A helical minibinder against a Halieaceae beta-lactamase

The target is a protein annotated as a beta-lactamase from Halieaceae, possibly a single domain of it. Its sequence is: MKYLITAFLLCASTASLGNNLEALVDELQSRELSLETIAALVQLDNPRLKVGYGLCEAAGQPLCKPDGSLGYGLCEVADGTLCKKNGSLGYGLCMLAGSKNCREKGSLGYGLCVMAGEKNCKP

The site is a largely helical, leucine-rich surface. The binder has 72 residues in three helices and starts as: QIINSPFFRKTFKKIFKIYEDLESGKKSIDEVINDLIELIRELLSSDEPPEVIKMLVAITIEIIIEIIDENN

Predicted structure:
Amino acid sequence: MKYLITAFLLCASTASLGNNLEALVDELQSRELSLETIAALVQLDNPRLKVGYGLCEAAGQPLCKPDGSLGYGLCEVADGTLCKKNGSLGYGLCMLAGSKNCREKGSLGYGLCVMAGEKNCKP
Amino acid sequence: QIINSPFFRKTFKKIFKIYEDLESGKKSIDEVINDLIELIRELLSSDEPPEVIKMLVAITIEIIIEIIDENN
Repeated sequence: MKYLITAFLLCASTASLGNNLEALVDELQSRELSLETIAALVQLDNPRLKVGYGLCEAAGQPLCKPDGSLGYGLCEVADGTLCKKNGSLGYGLCMLAGSKNCREKGSLGYGLCVMAGEKNCKP
Repeated sequence: QIINSPFFRKTFKKIFKIYEDLESGKKSIDEVINDLIELIRELLSSDEPPEVIKMLVAITIEIIIEIIDENN
């Protein structure tokens, strides 16, 4: 399994986005995860897949932004209006929850709170 | 829709509880990141559709990254 992670990193290291992926793998490895778990996480967090764009395409939206953030992608999955290309993860979670008070740079805590269905979330 | 599944909502309730422990100071950053990594292991071992698992794992990884960035 160590060879799968090494081979994947070699394939992914040809672009500037590979630095973020390598940092993620290093952090996960420092947490004593199994190599199988790390390999699965690295394959899912491939920077070339552009997770936000991929979510938009899977939702069947017509004009997906190829450089859209994960929050953007979640907004498009929620069929949100005027989804913000650089929306934070908190923004995306807020949009998924169907809240009317979603800010482009909304906090992760607020987004998680509204997604959990809590009634007294602080923006 | 994936967002309406009981599994999807249950997963976010778990994530919120983990994040709340960080915000309240009940757990350290390291403990919370370990809890989120253990959630990823649970997701990868579940019998749910691969599309649901991939989406939830990607979201959980991004939450881990954001927690690390906010506390560096």

Binder helix 1 lies against target L93, L96 and the stretch from L108 to E118, while helix 3 meets target residues including L55, L70, L74, V77 and L89. Nothing here has been tested at the bench: the structures and all effects on binding are computed. Each round mutates the best design so far, called the reference.

Round 1 makes K54→E in helix 3, where the lysine has no steady contact with the target. Predicted affinity is essentially unchanged. In a shifted pose, the glutamate touches target L33, S34 and T37 and hydrogen-bonds to the S34 backbone, but these contacts apparently add little.

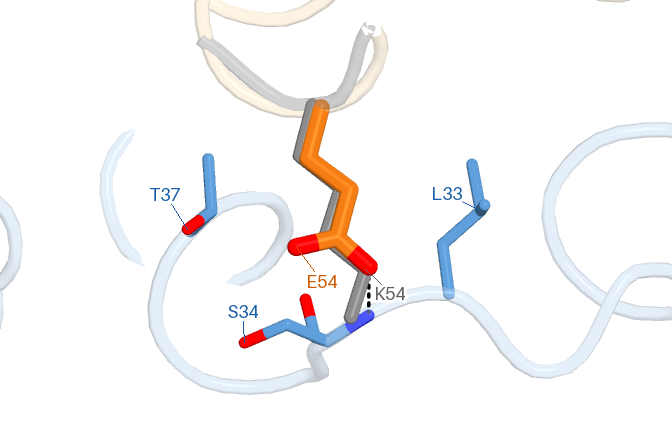
K54→E near target L33, S34 and T37, with the old binder laid onto the new pose, the old side chain gray, the new one orange and target residues blue. These views use one predicted model apiece and draw its polar contacts as dashes; a bond that most other predictions lack is treated as absent in the text.

Round 2 combines F16→Y, D30→S and K54→E. Of the old residues only F16, in helix 1, engages the target, at L112, C113, A116 and E118. The set is predicted to be tolerated, without gain. The pose moves, yet the tyrosine keeps the same partners, probably because the ring is preserved. S30 stays clear and E54 touches target L33.

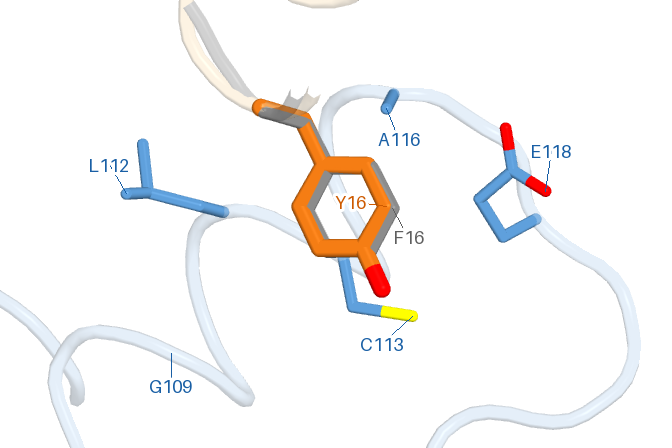
F16→Y beside target L112, C113, A116 and E118, with the old binder overlaid on the new pose.

Round 3 tries I33→Y at a helix 2 position with no regular target partner. Predicted binding stays about level. Although the binder shifts, the tyrosine finds no partner either, which may be why the added bulk matters little.

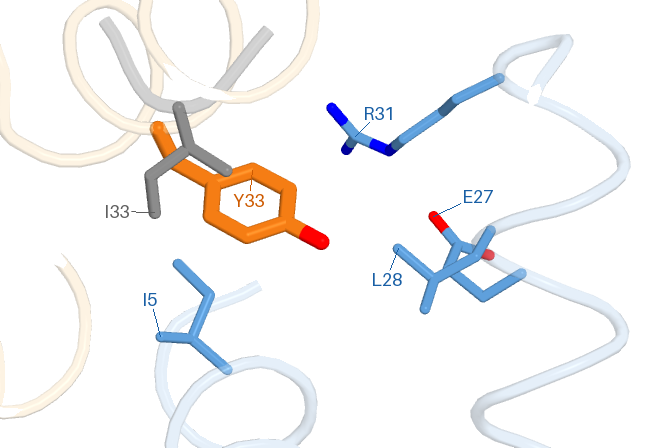
I33→Y with target I5, E27, L28 and R31.

Round 4 makes R41→K, K54→E and D69→E. R41, in helix 2, rests on target L33, while the other two hold no contact. There is no appreciable change in predicted affinity. None of the new residues engages the target in the altered pose, suggesting that the arginine's contact is dispensable.

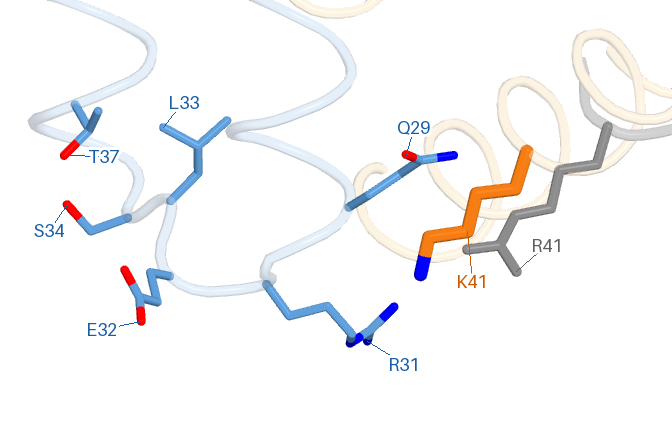
R41→K near target E32, L33, S34 and T37.

Round 5 joins F16→Y to Y19→R and M55→R. A turn along from F16, Y19 covers target L108, G109 and L112, and in helix 3 M55 meets target L55 and V77. This variant is predicted to bind more weakly. Y16 keeps its neighbors as the pose shifts, but R19 loses target G109 and R55 only grazes target A58. Since F16→Y was tolerated earlier, the likelier cause is charge placed against nonpolar surface by one or both arginines.

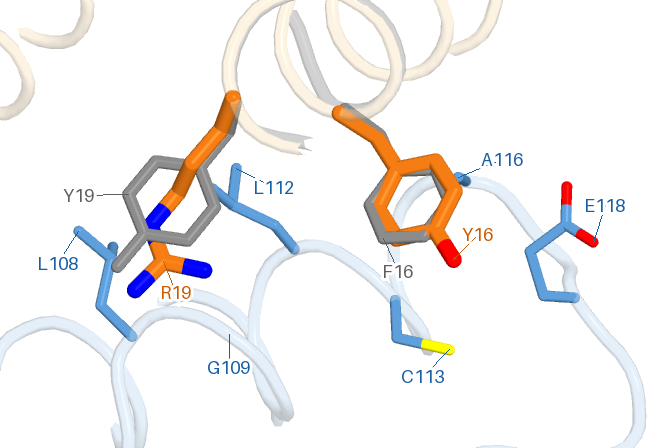
F16→Y and Y19→R with target L108, G109, L112 and A116, the old binder superposed on the new pose.

Round 6 introduces D30→N, I59→Q and I65→V. D30 is away from the interface, while in helix 3 I59 sits on target L74 and I65 brushes target D45. Predicted affinity decreases sharply, and the binder can no longer be placed reliably. A polar amide facing leucine is a plausible cause, though the mutations are not separated.

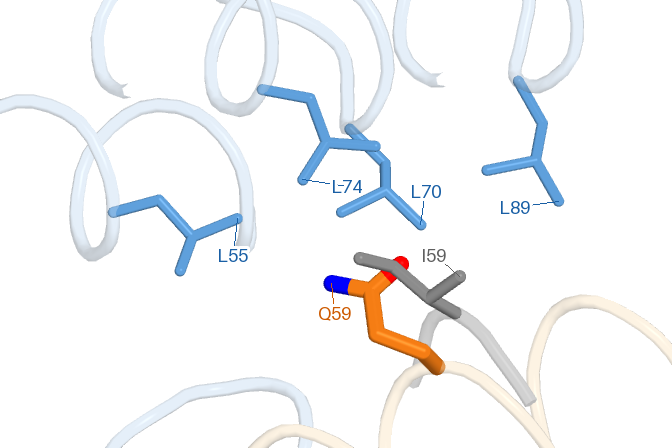
I59→Q among target L55, L70, L74 and L89.

Round 7 makes K13→I, K54→W and E66→L. K13 touches target A116, K54 is unengaged, and E66 lies against target L108. The binder is predicted to bind about as tightly as before. In a new pose, I13 retains target A116, W54 reaches target L28, T37 and L41, and L66 moves to target L89. Extra hydrophobic contact at these positions seems insufficient to help.

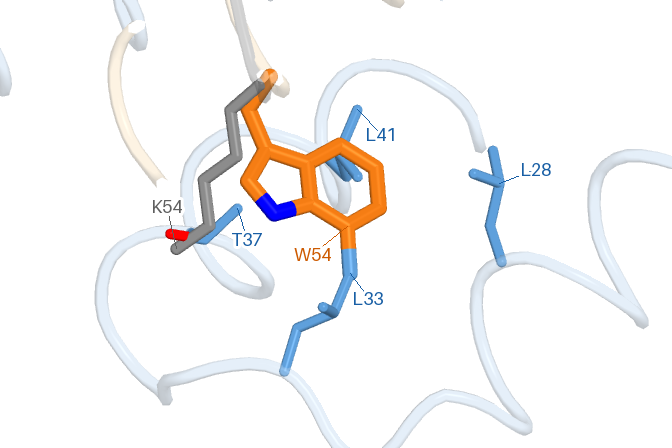
K54→W with target L28, L33, T37 and L41, the old binder laid onto the new pose.

Round 8 tests F12→V, F16→D and I37→K. F12, in helix 1, spans target L93, L112 and M115, F16 covers the patch around target C113, and I37 has no stable partner. The combination is predicted to be tolerated. V12 keeps only target M115, and D16 touches target L112 and A116 close to the like-charged E118. The contacts do not readily explain this tolerance, although the shifted pose may compensate by bringing binder M55 onto target L74 and binder E62 onto target L89.

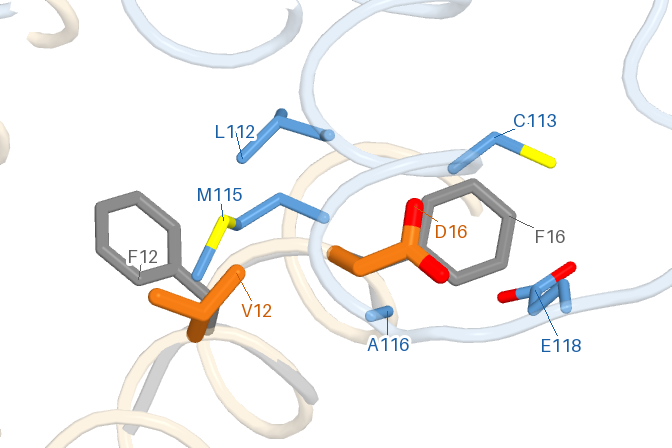
F16→D and F12→V against target L112, M115, A116 and E118, with the old binder overlaid on the new pose.

Round 9 makes E66→Q, removing a charge that lies against target L108. Predicted affinity holds steady. The glutamine turns to target L89, as leucine did, so position 66 appears fairly indifferent to charge and polarity.

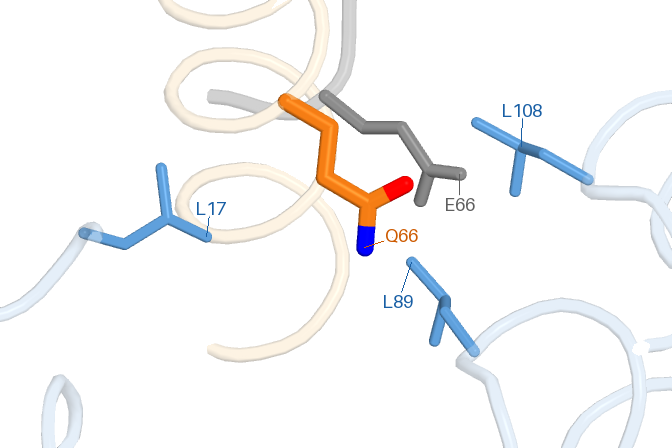
E66→Q with target L17, L89 and L108.

Round 10 brings together I37→L, E62→I and I63→W. I37 is unengaged, E62 lies on target L70 near the like-charged D45, and I63 contacts target L89 and L108. The set is predicted to impair binding severely, leaving no trustworthy pose. Tryptophan may be too large for the space by those leucines, but the other mutations could contribute.

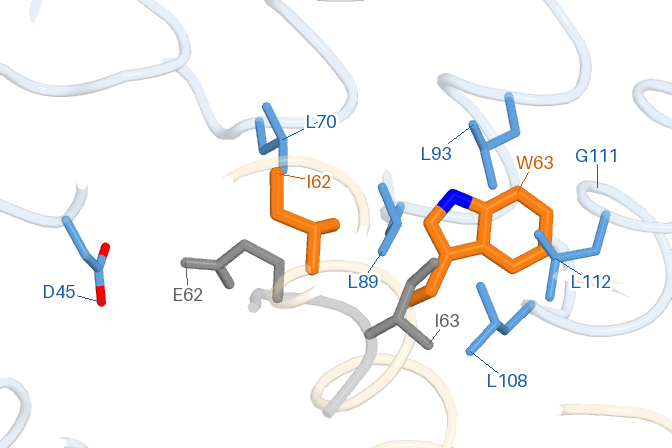
E62→I and I63→W with target D45, L70, L89 and L108, the variant laid onto the earlier design's pose.

Round 11 makes F12→I, Y19→W and I63→Q, at positions that together cover target L89, L93, L108, G109, L112 and M115. This design is predicted to bind far more weakly. With no dependable pose to inspect, I can only suspect the polar group at 63, the altered shapes in helix 1, or both.

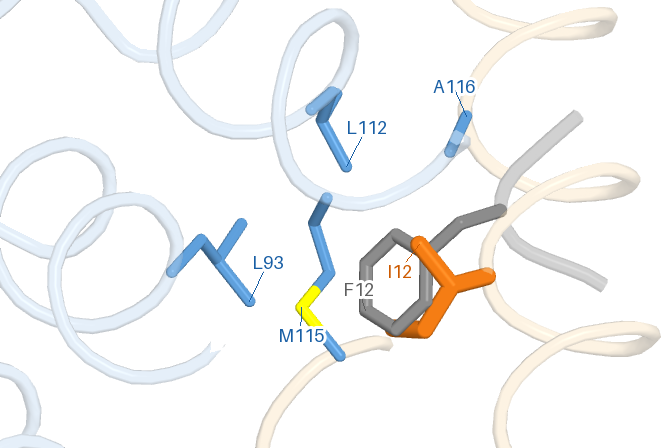
F12→I near target L93, L112, M115 and A116.

Round 12 tries F12→M alone, replacing the ring that touches target L93, L112 and M115. Predicted affinity increases, and this design replaces the starting one as the reference. Methionine retains target L93 and M115, while L112 is picked up by binder I63. Binder M55 and E62 gain target L74 and L89 respectively, and binder E66 leaves target L108. A flexible, unbranched side chain may let helix 3 settle while still reaching L93, which valine did not.

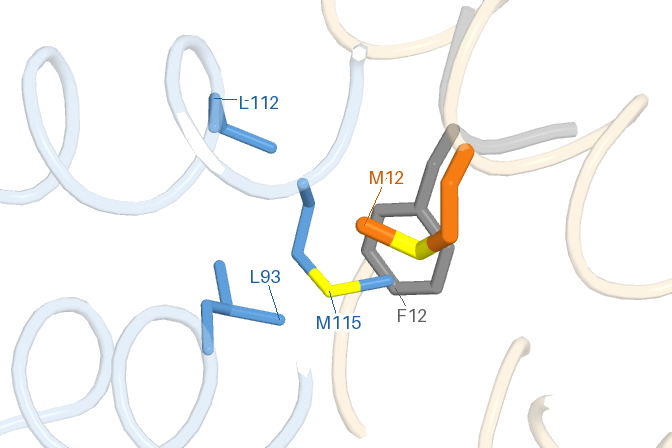
F12→M with target L93, L112 and M115.

Round 13 makes D30→M, I53→Y and M55→Y. In the new reference, D30 forms a salt bridge with target R31 near target E27, I53 is free, and M55 touches target L74 and V77. The mutations are predicted to be damaging. The pose shifts, M30 and Y53 hold no contact, and Y55 exchanges the methionine's partners for target L55. Either the lost salt bridge or a poorly fitting ring could be responsible.

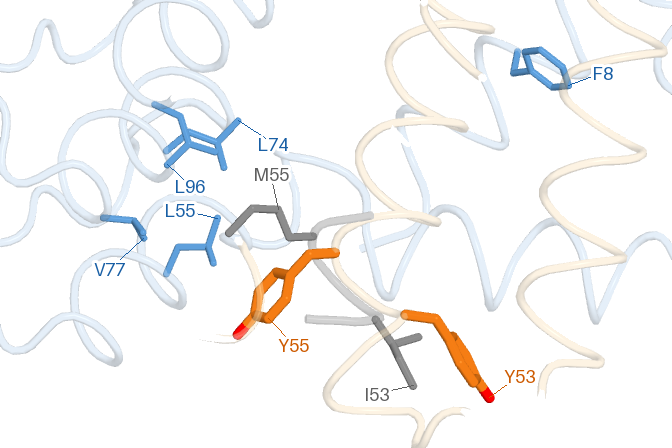
M55→Y and I53→Y with target L55, L74, V77 and L96.

Round 14 combines F16→Y with R41→S and L43→V in helix 2. F16 still meets target L112, C113, A116 and E118, R41 touches target L33, and L43 has no target partner. The variant is predicted to bind more tightly, and all three mutations are carried forward. Y16 keeps the same contacts in an adjusted pose, while S41 and V43 make no lasting ones. The contacts leave the gain unexplained, and earlier sets containing F16→Y brought none.

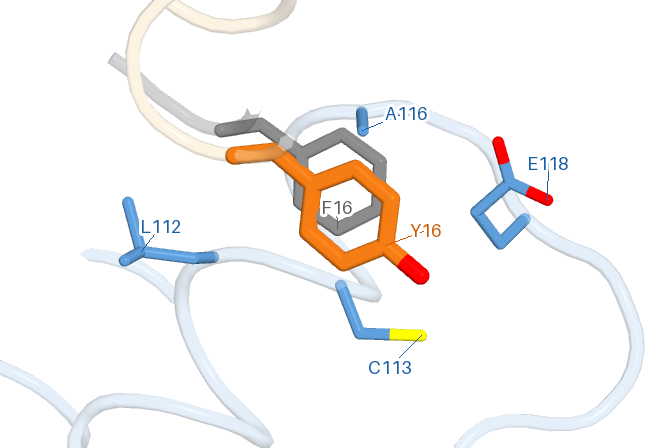
F16→Y against target L112, C113, A116 and E118.

Round 15 alters helix 3 with A58→P, I63→V and D69→K. A58 touches target L70, I63 meets target L89, L108 and L112, and D69 is off the interface. The set is predicted to be advantageous and becomes the reference. As the binder repositions, P58 reaches target L44 and V51 as well as L70, V63 keeps only target L108, and K69 stays free. Proline usually strains a helix, but here its nonpolar ring may fill space that alanine left open. Its share of the gain is not isolated.

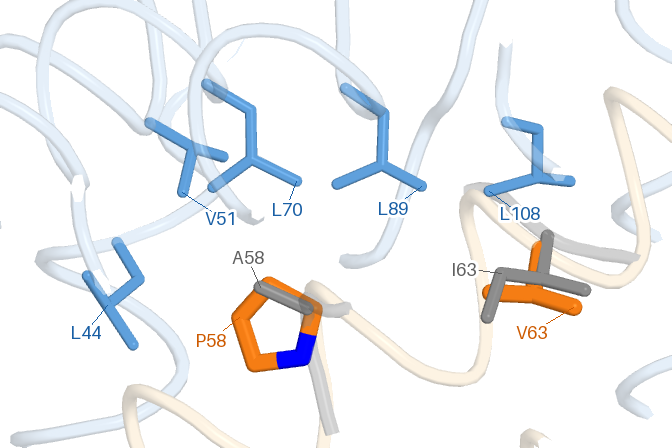
A58→P and I63→V with target L44, V51, L70, L89 and L108, the old binder superposed on the new pose.

Round 16 makes I37→L alone, at a position still lacking a steady partner. Predicted binding is much the same, so the reference stands. The pose changes and the leucine meets target S34, L35 and I38, while binder P58 loses target L44. Gains and losses may cancel, or this outlying region may simply offer little.

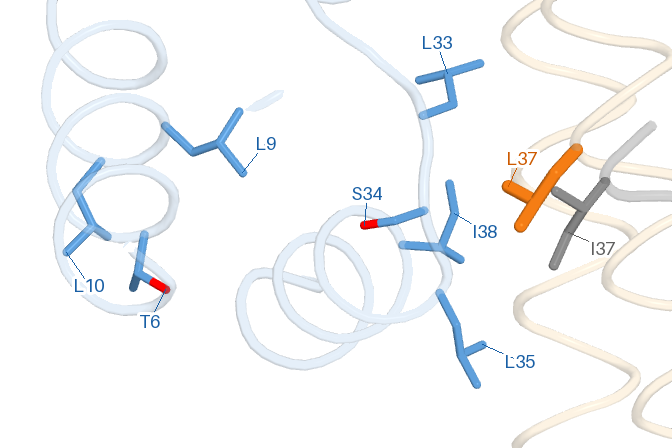
I37→L near target L33, S34, L35 and I38.

Round 17 tests Y19→E, E62→V and E70→D. Y19 covers target L108, G109 and L112, E62 lies across target L70 and L89, and E70 skims target L108. Predicted affinity decreases greatly. In the shifted pose, E19 retains only target L112, V62 keeps both leucines, D70 is unengaged, and binder P58 loses target L70. Replacing an aromatic ring with a charge on nonpolar surface is the likeliest cause, echoing round 5.

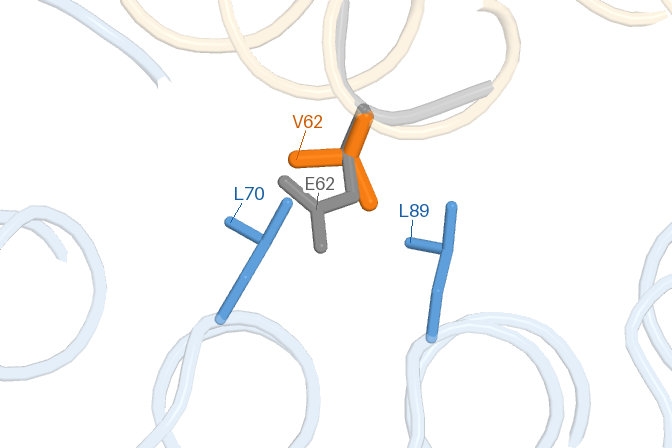
E62→V with target L70 and L89, the old binder laid onto the new pose.

Round 18 makes I33→A, I37→V and I59→L. The first two isoleucines have no steady target contact, whereas I59 rests on target L74 and L93. Together the mutations are predicted to impair binding. L59 keeps its partners, A33 touches target L35, and V37 meets target L33, S34, L35 and I38. However, binder M12 loses target L93 and binder P58 loses target L44 and L70, so the new pose may trade central packing for less useful outlying contact.

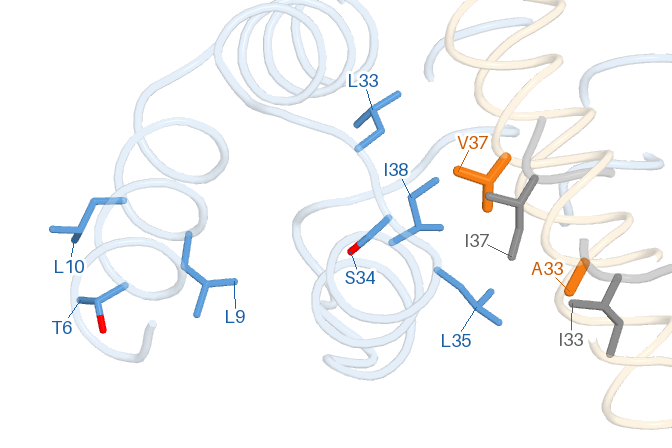
I37→V and I33→A near target L33, S34, L35 and I38.

The best design is the one from round 15, carrying F12→M, F16→Y, R41→S, L43→V, A58→P, I63→V and D69→K. It is predicted to bind far more tightly than the start, with a confidently modelled interface. Its sequence is: QIINSPFFRKTMKKIYKIYEDLESGKKSIDEVINDLIELISEVLSSDEPPEVIKMLVPITIEVIIEIIKENN

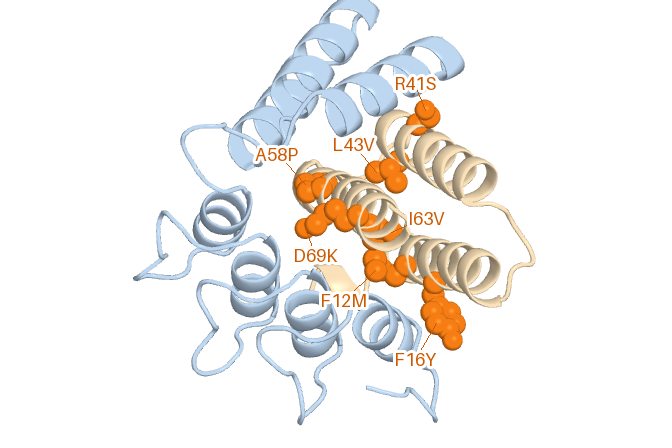
The whole final complex, with the target pale blue, the binder pale orange and side chains that differ from the start as orange spheres.

The predictions favor a binder that covers the target's leucines with well-fitted, mostly nonpolar side chains from helices 1 and 3. In helix 1, they favor methionine at 12 against target L93 and M115, the only gain traced to a single mutation. Tyrosine at 19 over target L108, G109 and L112 looks worth keeping, since every set that replaces it lowers predicted affinity. Position 16 carries tyrosine but is more permissive, and binder I3, F8, K13 and I15 complete this face.

In helix 3, the favored arrangement has a flexible methionine at 55 against target V77 and L96, proline at 58 against target L44, V51 and L70, isoleucine at 59 against target L74 and L93, and a modest aliphatic residue at 63 against target L108. Glutamate at 62 is accommodated along target L70 and L89. Though the evidence comes from combined mutations, the predictions argue against charge at 19 or 55, polar amides at 59 or 63, and large rings at 55 or 63. Added contacts from positions 37 and 54 to the target's L33 region bring no predicted benefit.